User: The target is a DUF4258 domain-containing protein from Ureaplasma diversum.

Target sequence: MSYYGIIKYKLTDHAISRLKQREPKFKDMSNIMISAHINQRLNNIRPAYTDTNGYLVYIDPYNHGYSFLINQDNIVITYTKRSINKGDFYAKRRW

Starting nanobody, numbered sequentially along the chain: QVQLQESGGGLVQAGGSLRLSCAASGNDFKYFSQGWYRQAPGKEREFVAAITSRGRTNYADSVKGRFTISRDNAKNTVYLQMNSLKPEDTAVYYCASNYGEYWGQGTQVTVSS

The two are predicted to dock like this:
């Protein structure tokens, strides 16, 4: 068994930065430890829906006001409030 | 956290060509969708072109067939090749990344008749 259990999702530096911004406990963790922690949150849940930009939206089970946006390659693109999780770039376009 | 720097704007005659570049900082470029918007004086910013991390492209109807977006993940750079330019293409062009969370400062394109 690996140190982290099952590691399926790769966090971008951007997503790590957003996690640290929202949850102060992550500021004291290495990126490796943050990745393990977030993978434990994600490995037991399913995406809630697919957004209009084609990202899978996973509601954070530890903080229901926030979601992970994850692409089809299991890359965690960002961590954002559910009501404001769309970028202006693709807000009205299907991809 | 991610900085975007546009280059390649300038003055060009109608029917001419320009190539815009947008260099990105950071390690996440290859995972982000990249795109171009433009804003003419007194008008709202409008979508021009986008390219996904996997290379799928989309264009505004007004530029289809004349503009081509591409990316070079090794150089952390996205390009906009603009051909057959028209005076109505005159605008400040902005590079954008990741849902528009990161924006460049803009580069001016002026197309004279």
């Amino acid at each position: 068994m690996s140190y982290y259990g099952i590691i399926k999702y790769k966090l971008t530096d951007h997503a790590i930065s957003r996690l640290k911004q929202r949850e102060p406990k992550f500021k004291d963790m290495s990126n490796i430890m943050i990745s393990a922690h977030i993978n434990q949150r994600l490995n037991n849940i399913r995406p809630a829906y697919t957004d209009t930009n084609g990202y899978l939206v996973y509601i954070d089970p530890y903080n229901h006001g926030y979601s992970f946006l994850i692409n089809q390659d299991n890359i965690v693109i960002t961590y954002t409030k559910r009501s404001i999780n769309k970028g202006d770039f693709y807000a009205k376009r299907r991809w | 956290q991610v900085q975007l720097q546009e280059s390649g704007g300038g003055l060009v005659q109608a029917g001419g060509s320009l190539r815009l570049s947008c260099a990105a900082s950071g390690n996440d470029f290859k995972y982000f969708s990249q795109g171009w918007y433009r804003q003419a004086p007194g008008k709202e910013r409008e979508f021009v072109a986008a390219i996904t991390s996997r290379g799928r492209t989309n264009y505004a109807d007004s530029v289809k067939g004349r503009f081509t977006i591409s990316r070079d993940n090794a150089k952390n750079t996205v390009y906009l090749q603009m051909n057959s330019l028209k005076p109505e293409d005159t605008a400040v062009y902005y590079c954008a990344s990741n849902y528009g969370e990161y924006w460049g400062q803009g580069t001016q394109v002026t197309v004279s008749s």

Advisor: Every structure and binding outcome here comes from prediction, with nothing measured.

User: What does Glu101→Asn do in the binder's CDR3?

Advisor: Glu101 has no known partner, because the starting design lacks a reliable pose. The variant comes out behind in the prediction. Its placement is uncertain too, so contacts cannot explain the cost of removing this charge.

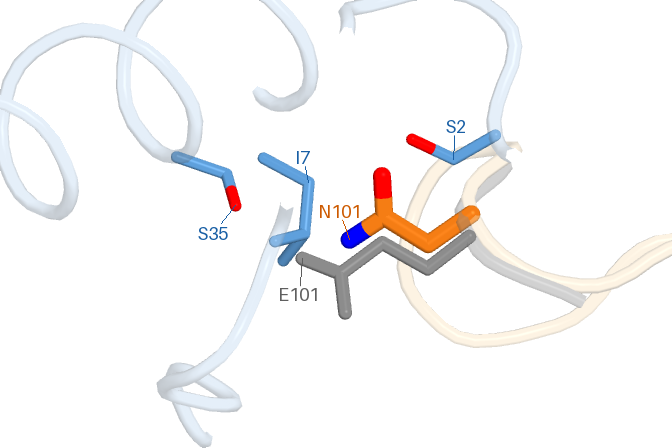
Glu101→Asn near target Ser2, Ile7 and Ser35, with the old side chain gray, the new one orange and target residues blue. These views use one predicted model apiece and draw its polar contacts as dashes; the text follows the consensus of the predictions, so the two can differ.

User: And Thr52→His in CDR2?

Advisor: Binder Thr52 likewise has no contacts to go on. The swap is predicted to diminish binding. With the larger ring, the nanobody still finds no definite position, and the cause is unclear.

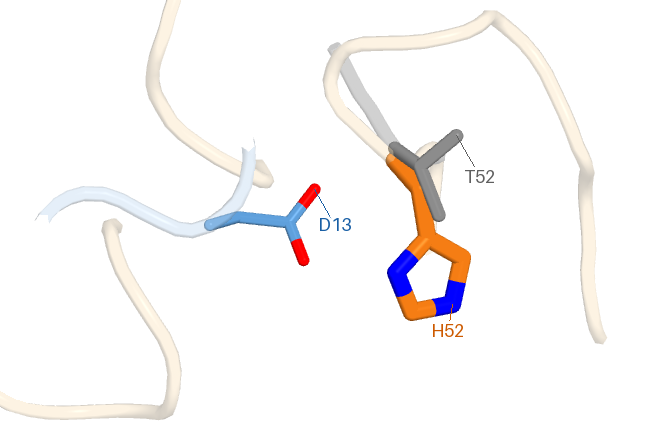
Thr52→His, shown with target Asp13.

User: What about Asn98→Gly in CDR3?

Advisor: This removes a polar side chain whose partners are unknown. The modelled interaction gets weaker, again without a trustworthy pose to interpret. The starting design remains the parent, the one each new variant is built on and compared with.

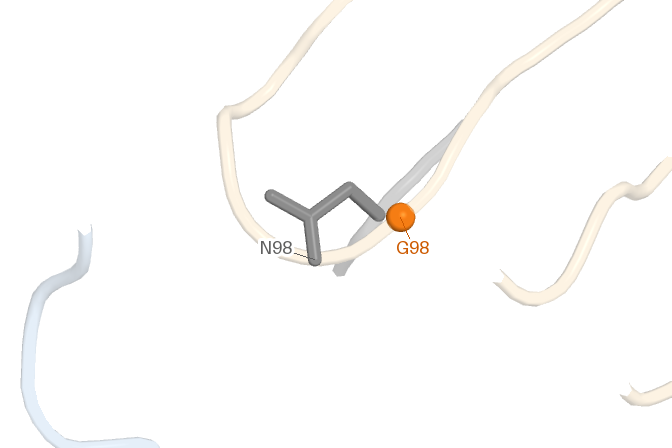
Asn98→Gly, with no target residue close enough to draw.

User: How does Ser33→Thr/Asn58→Arg/Tyr102→Phe fare?

Advisor: These sit in CDR1, CDR2 and CDR3, respectively, and none has an established contact. Together they are predicted to boost binding, making this the new parent.

A well-defined pose appears. Binder Thr33 packs against target Asn53 and Tyr55, hydrogen bonds to the Asn53 backbone and uses its own backbone to bond with Tyr55. Arg58 bonds to the backbone of target Thr52 and rests against Trp95, while Phe102 meets target His14. Threonine's extra methyl may improve the packing, but the credit cannot be divided among the swaps.

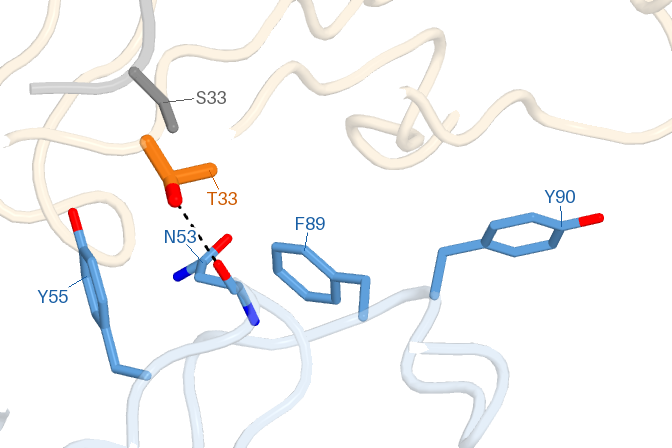
Ser33→Thr among target Asn53, Tyr55, Phe89 and Tyr90.

User: What happens with Arg58→Pro/Glu101→Asp/Phe102→Glu?

Advisor: Arg58 and Phe102 hold the contacts just described, and Glu101 forms a hydrogen bond with target His14 and a salt bridge with Arg18. The variant falls far behind in the prediction, and the pose becomes uncertain. Proline cannot supply arginine's hydrogen bond, aspartate has a shorter reach, and a charge replaces a ring. Any of these could contribute.

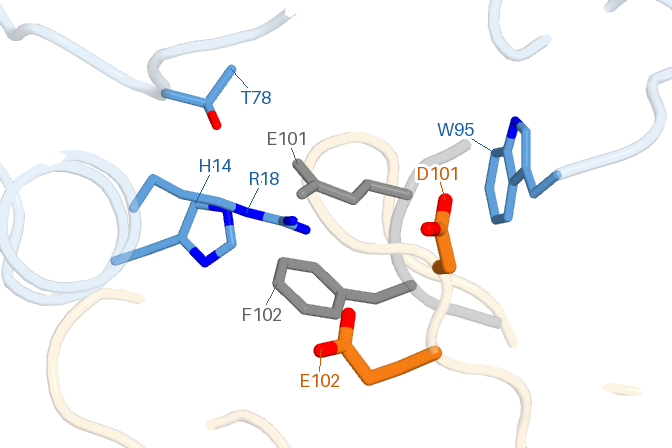
Glu101→Asp/Phe102→Glu with target His14, Arg18, Thr78 and Trp95.

User: Does Tyr31→Phe in CDR1 matter?

Advisor: Tyr31 lies against target Lys10, Thr12 and Ile75, and its backbone bonds to Asn71. Removing the hydroxyl is predicted to be harmless, with no clear gain, so the parent stays. Phe31 keeps all but the Lys10 contact, and binder Asn98 picks up packing with target Tyr55. The ring and backbone probably do most of the work at position 31.

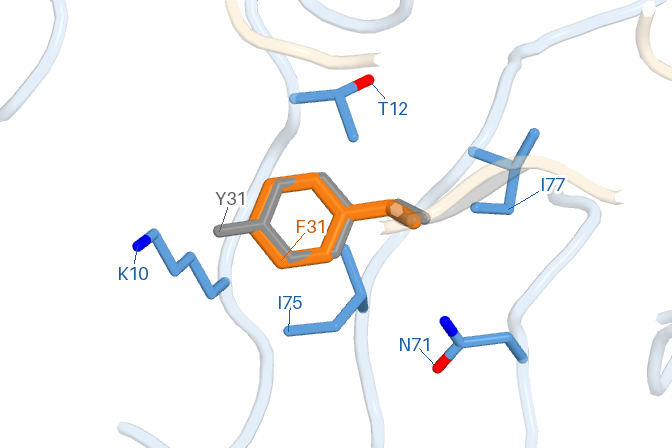
Tyr31→Phe beside target Lys10, Thr12, Asn71, Ile75 and Ile77.

User: And Phe102→Pro?

Advisor: Phe102 rests on target His14. The modelled interaction gets stronger, and the proline is carried forward.

Pro102 has no lasting contact with the target, but the pose shifts. Binder Asn98 now packs and hydrogen bonds with target Asn53. Binder Tyr99 leaves target Asp51 and Asn53, and binder Asp28 loses its bond to the His14 backbone. Proline restricts backbone motion, so it may act indirectly by reshaping CDR3.

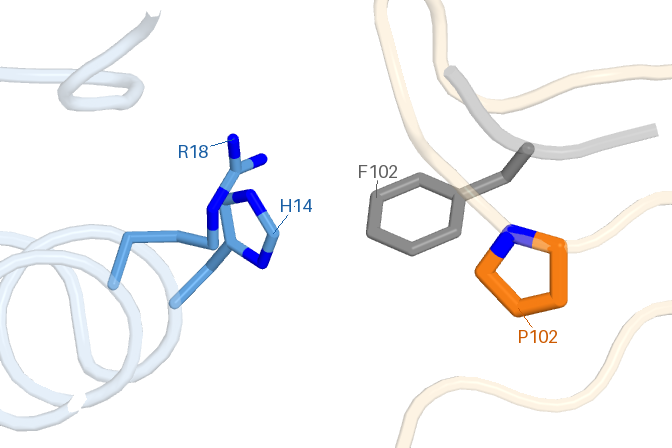
Phe102→Pro near target His14 and Arg18.

User: What does Asn27→Thr/Phe32→Trp/Glu101→Thr do?

Advisor: In CDR1, Asn27 grazes target Asp13 and Phe32 packs against Ile77, while Glu101 now only brushes His14. The combination is predicted to be very harmful, and it leaves no dependable pose. Tryptophan may be too bulky beside Ile77, though the other swaps could equally be responsible.

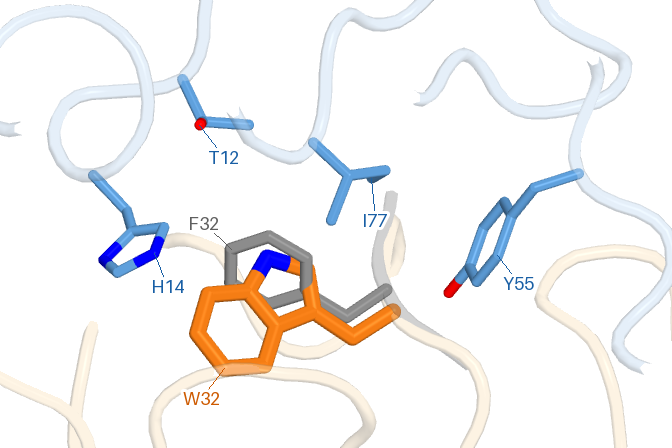
Phe32→Trp amid target Thr12, His14, Tyr55 and Ile77.

User: How about Asn27→Tyr/Phe32→Tyr/Arg58→Lys?

Advisor: Asn27 and Phe32 start from those same contacts, and Arg58 lies against target Thr52, bonding to its backbone. Predicted binding diminishes sharply, with no clear placement for the nanobody. A hydroxyl at position 32 might suit the hydrophobic Ile77 poorly, but the simultaneous changes at 27 and 58 leave that unproven.

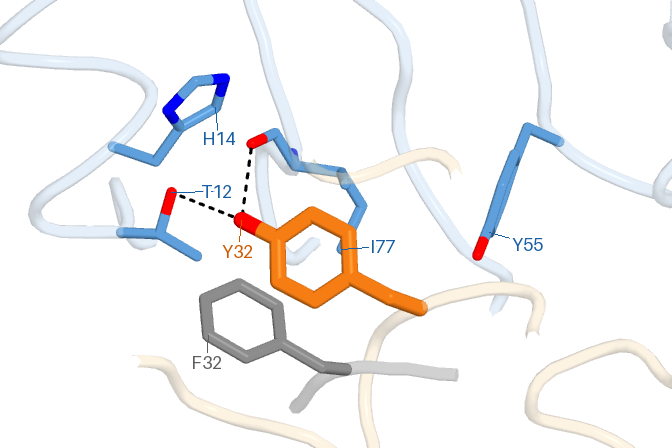
Phe32→Tyr amid target Thr12, His14, Tyr55 and Ile77.

User: What of Tyr99→Trp in CDR3?

Advisor: Tyr99 makes only glancing contact with target Thr78 and Trp95. The modelled interaction gets much weaker, and the pose is no longer reliable. A larger ring could in principle fill a gap, but here it more likely crowds the interface.

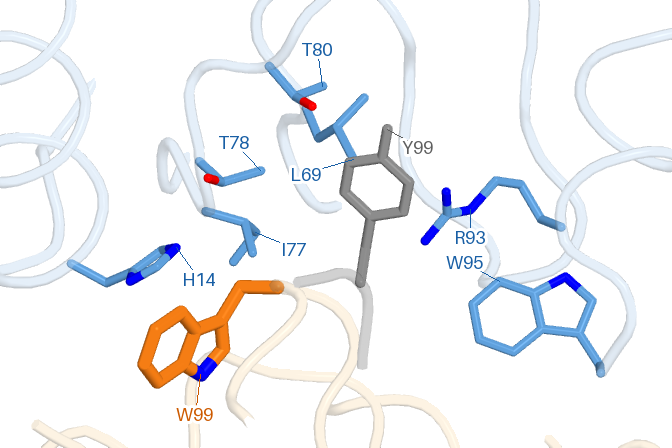
Tyr99→Trp laid onto the parent's pose, near target His14, Ile77, Thr78 and Trp95.

User: And Arg54→Lys in CDR2?

Advisor: Arg54 packs against target Gln72 and forms a salt bridge with Asp73. Lysine comes out behind in the prediction. It keeps the salt bridge but loses the Gln72 packing, while binder Asp28 regains its bond to the His14 backbone. Charge alone seems insufficient, and arginine's broad, flat tip probably covers this target loop better.

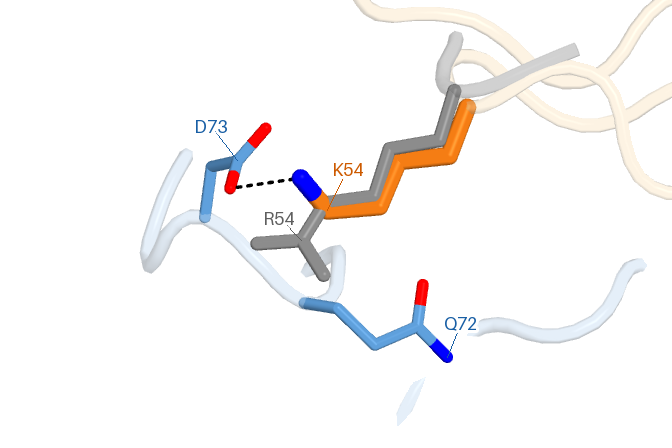
Arg54→Lys facing target Gln72 and Asp73.

User: What does Tyr99→Gly do?

Advisor: It removes the ring that skims target Thr78 and Trp95. This is predicted to be helpful, and the variant becomes the parent.

The pose shifts, and the Gly99 backbone bonds to target Asn53, while Asn98 gives up its earlier packing and hydrogen bond there. In CDR1, Asp28 gains packing with target Asp13 and a bond to the His14 backbone, and Phe32 gains packing with His14. Along with the tryptophan result, this suggests that bulk at 99 keeps the loops from settling against the target.

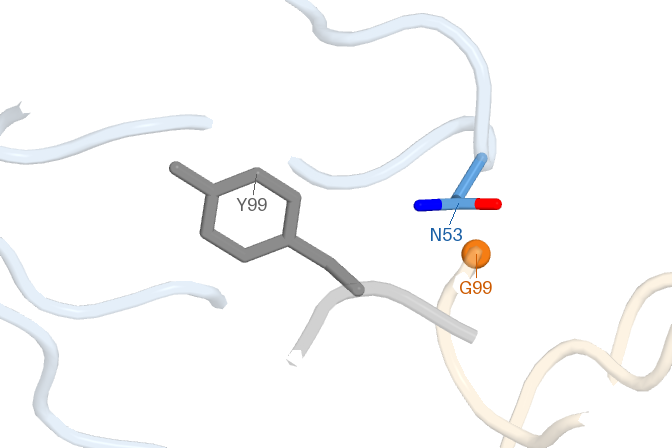
Tyr99→Gly with target Asn53, the parent laid onto the new pose.

User: How does Thr33→Gly/Arg58→Asn/Pro102→Tyr turn out?

Advisor: Thr33 packs and hydrogen bonds with target Asn53 and Tyr55, whereas Arg58 and Pro102 have no persistent contacts in this parent. The variant lands far behind in the prediction, without a credible pose. Losing the threonine side chain is a plausible cause, but so is losing the proline, which helped without a steady contact of its own.

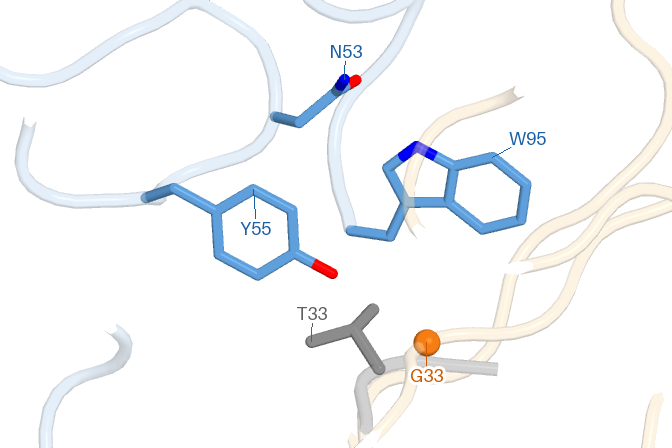
Thr33→Gly near target Asn53, Tyr55 and Trp95.

User: What about Asn27→Asp?

Advisor: Asn27 only just reaches target Asp13. The swap is predicted to diminish binding greatly, and confidence in the pose is lost. It puts a negative charge near both target Asp13 and binder Asp28, so repulsion is a reasonable guess. The neutral threonine and tyrosine also appeared in much poorer variants, though alongside other swaps, so asparagine's shape may matter too.

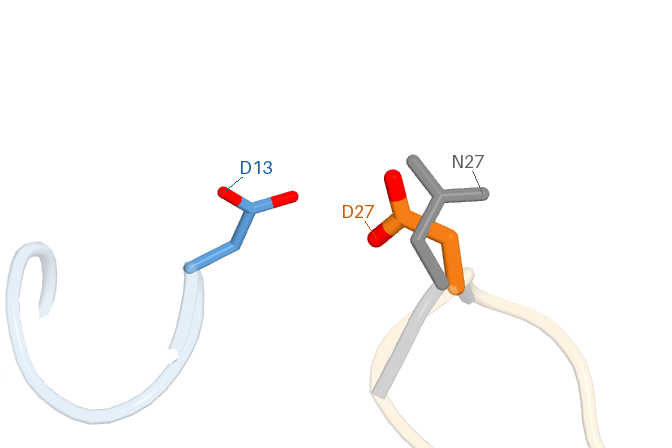
Asn27→Asp laid onto the parent's pose, beside target Asp13.

User: And Tyr31→Phe/Phe32→Leu/Arg54→Phe?

Advisor: Tyr31 contacts target Lys10, Thr12, Ile75 and Asn71. Phe32 packs against His14 and Ile77, and Arg54 engages Gln72 and Asp73. The modelled interaction gets far weaker.

The nanobody binds in a different modelled pose. Phe31 moves onto target His14, Ile77 and Thr78, with its backbone bonding to Asn53. Leu32 merely brushes Asn53 and Leu69, and Phe54 grazes Asn53. Since Tyr31→Phe alone was neutral in an earlier parent, suspicion falls on the lost ring at 32, the lost salt bridge at 54, or both.

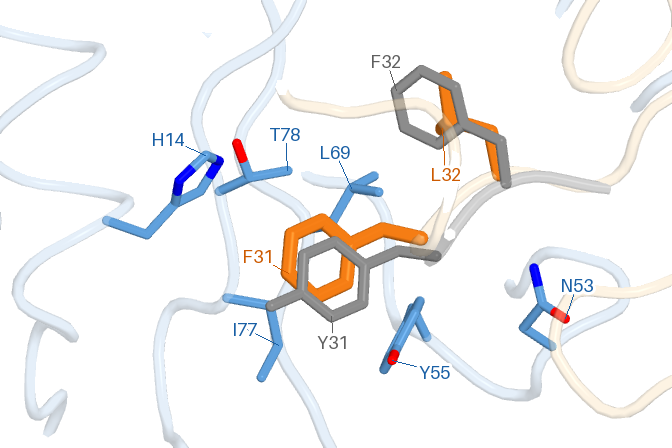
Tyr31→Phe/Phe32→Leu with target His14, Asn53, Leu69, Ile77 and Thr78, the parent laid onto the new pose.

User: What happens with Asp28→Asn/Arg54→Glu/Gly99→Glu?

Advisor: Asp28 packs against target Thr12 and Asp13 and bonds to the backbones of Asp13 and His14, despite sharing Asp13's charge. Arg54 pairs with target Asp73, and the Gly99 backbone bonds to Asn53. The set is predicted to be severely harmful, and no firm pose remains. Glu54 would face a like charge and Glu99 restores bulk, either of which could mask any relief from neutralizing position 28.

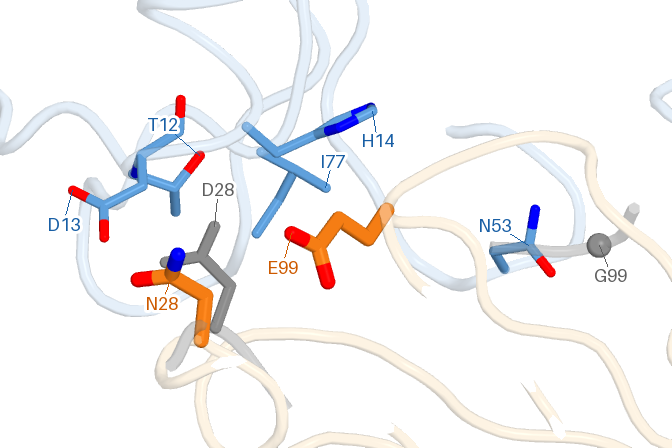
Asp28→Asn/Gly99→Glu laid onto the parent's pose, with target Thr12, Asp13, His14, Asn53 and Ile77.

User: How about Asn98→Ser?

Advisor: In this parent, Asn98 packs and hydrogen bonds with target Tyr55, and its backbone bonds to Asn53. Serine comes out behind in the prediction. It keeps both Tyr55 interactions, but only packs against Asn53. Gly99 switches its backbone bond from target Asn53 to His14, and Asp28 loses its packing with Asp13. The shorter side chain may hold CDR3 less well, which also fits the earlier glycine result.

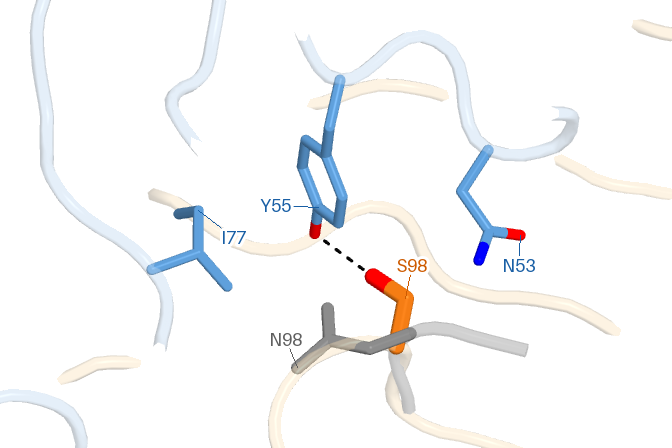
Asn98→Ser beside target Asn53, Tyr55 and Ile77.

User: What does Tyr31→Phe do in the current parent?

Advisor: Tyr31 still rests on target Lys10, Thr12 and Ile75, with its backbone bonded to Asn71. The modelled interaction is essentially unchanged, so tyrosine stays. Phe31 again loses only Lys10, and binder Arg58 gains packing with target Arg94. The hydroxyl appears dispensable in both settings.

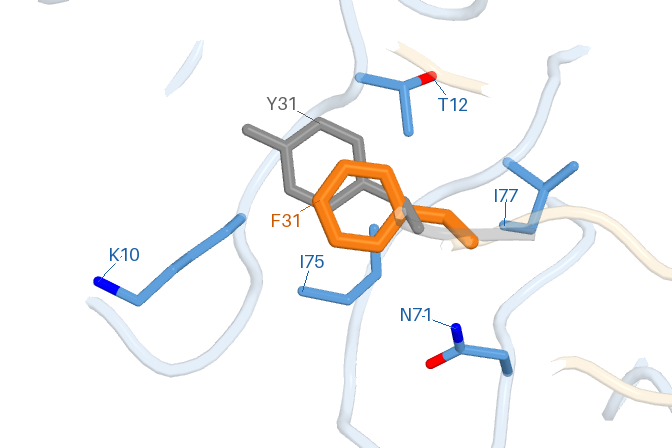
Tyr31→Phe with target Lys10, Thr12, Asn71, Ile75 and Ile77.

User: Which design is best overall?

Advisor: It is the one carrying Ser33→Thr/Asn58→Arg/Tyr99→Gly/Tyr102→Pro relative to the start. It comes out far ahead of the starting design in the prediction and has a confidently modelled interface.

Final sequence: QVQLQESGGGLVQAGGSLRLSCAASGNDFKYFTQGWYRQAPGKEREFVAAITSRGRTRYADSVKGRFTISRDNAKNTVYLQMNSLKPEDTAVYYCASNGGEPWGQGTQVTVSS

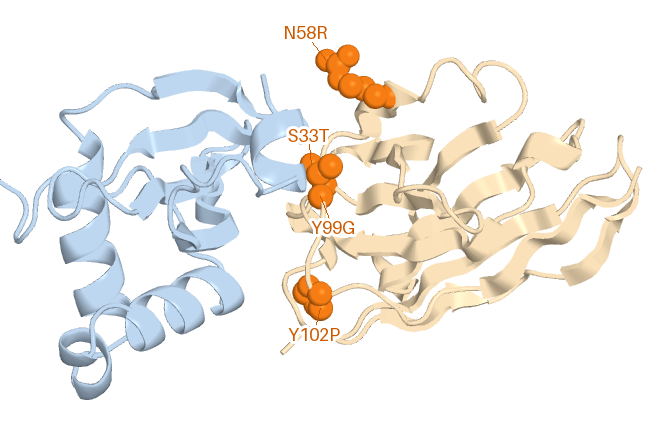
The whole final complex, with the target pale blue, the binder pale orange and the side chains that differ from the start as orange spheres.

User: So what does this target want from a binder?

Advisor: The predictions favor an interface built largely on CDR1. Either tyrosine or phenylalanine at binder position 31 covers target Thr12 and Ile75. Phe32 lies against His14 and Ile77, Thr33 engages Asn53 and Tyr55, and Asp28 bonds to the backbone at the Asp13 and His14 end of a target helix. Those three binder residues were never swapped alone, so their exact requirements are less certain.

In CDR2, the predictions prefer arginine at 54, which both pairs with target Asp73 and packs against Gln72. In CDR3, they favor Asn98 against target Tyr55, a glycine at 99 whose backbone can reach Asn53, and a proline at 102 that probably shapes the loop.

They argue against bulky rings at 99, an acid at 27 near target Asp13, smaller residues at 98 and lysine at 54. Changes at 32 also warrant caution, since every variant that replaced its phenylalanine, always alongside other swaps, falls far behind in the prediction.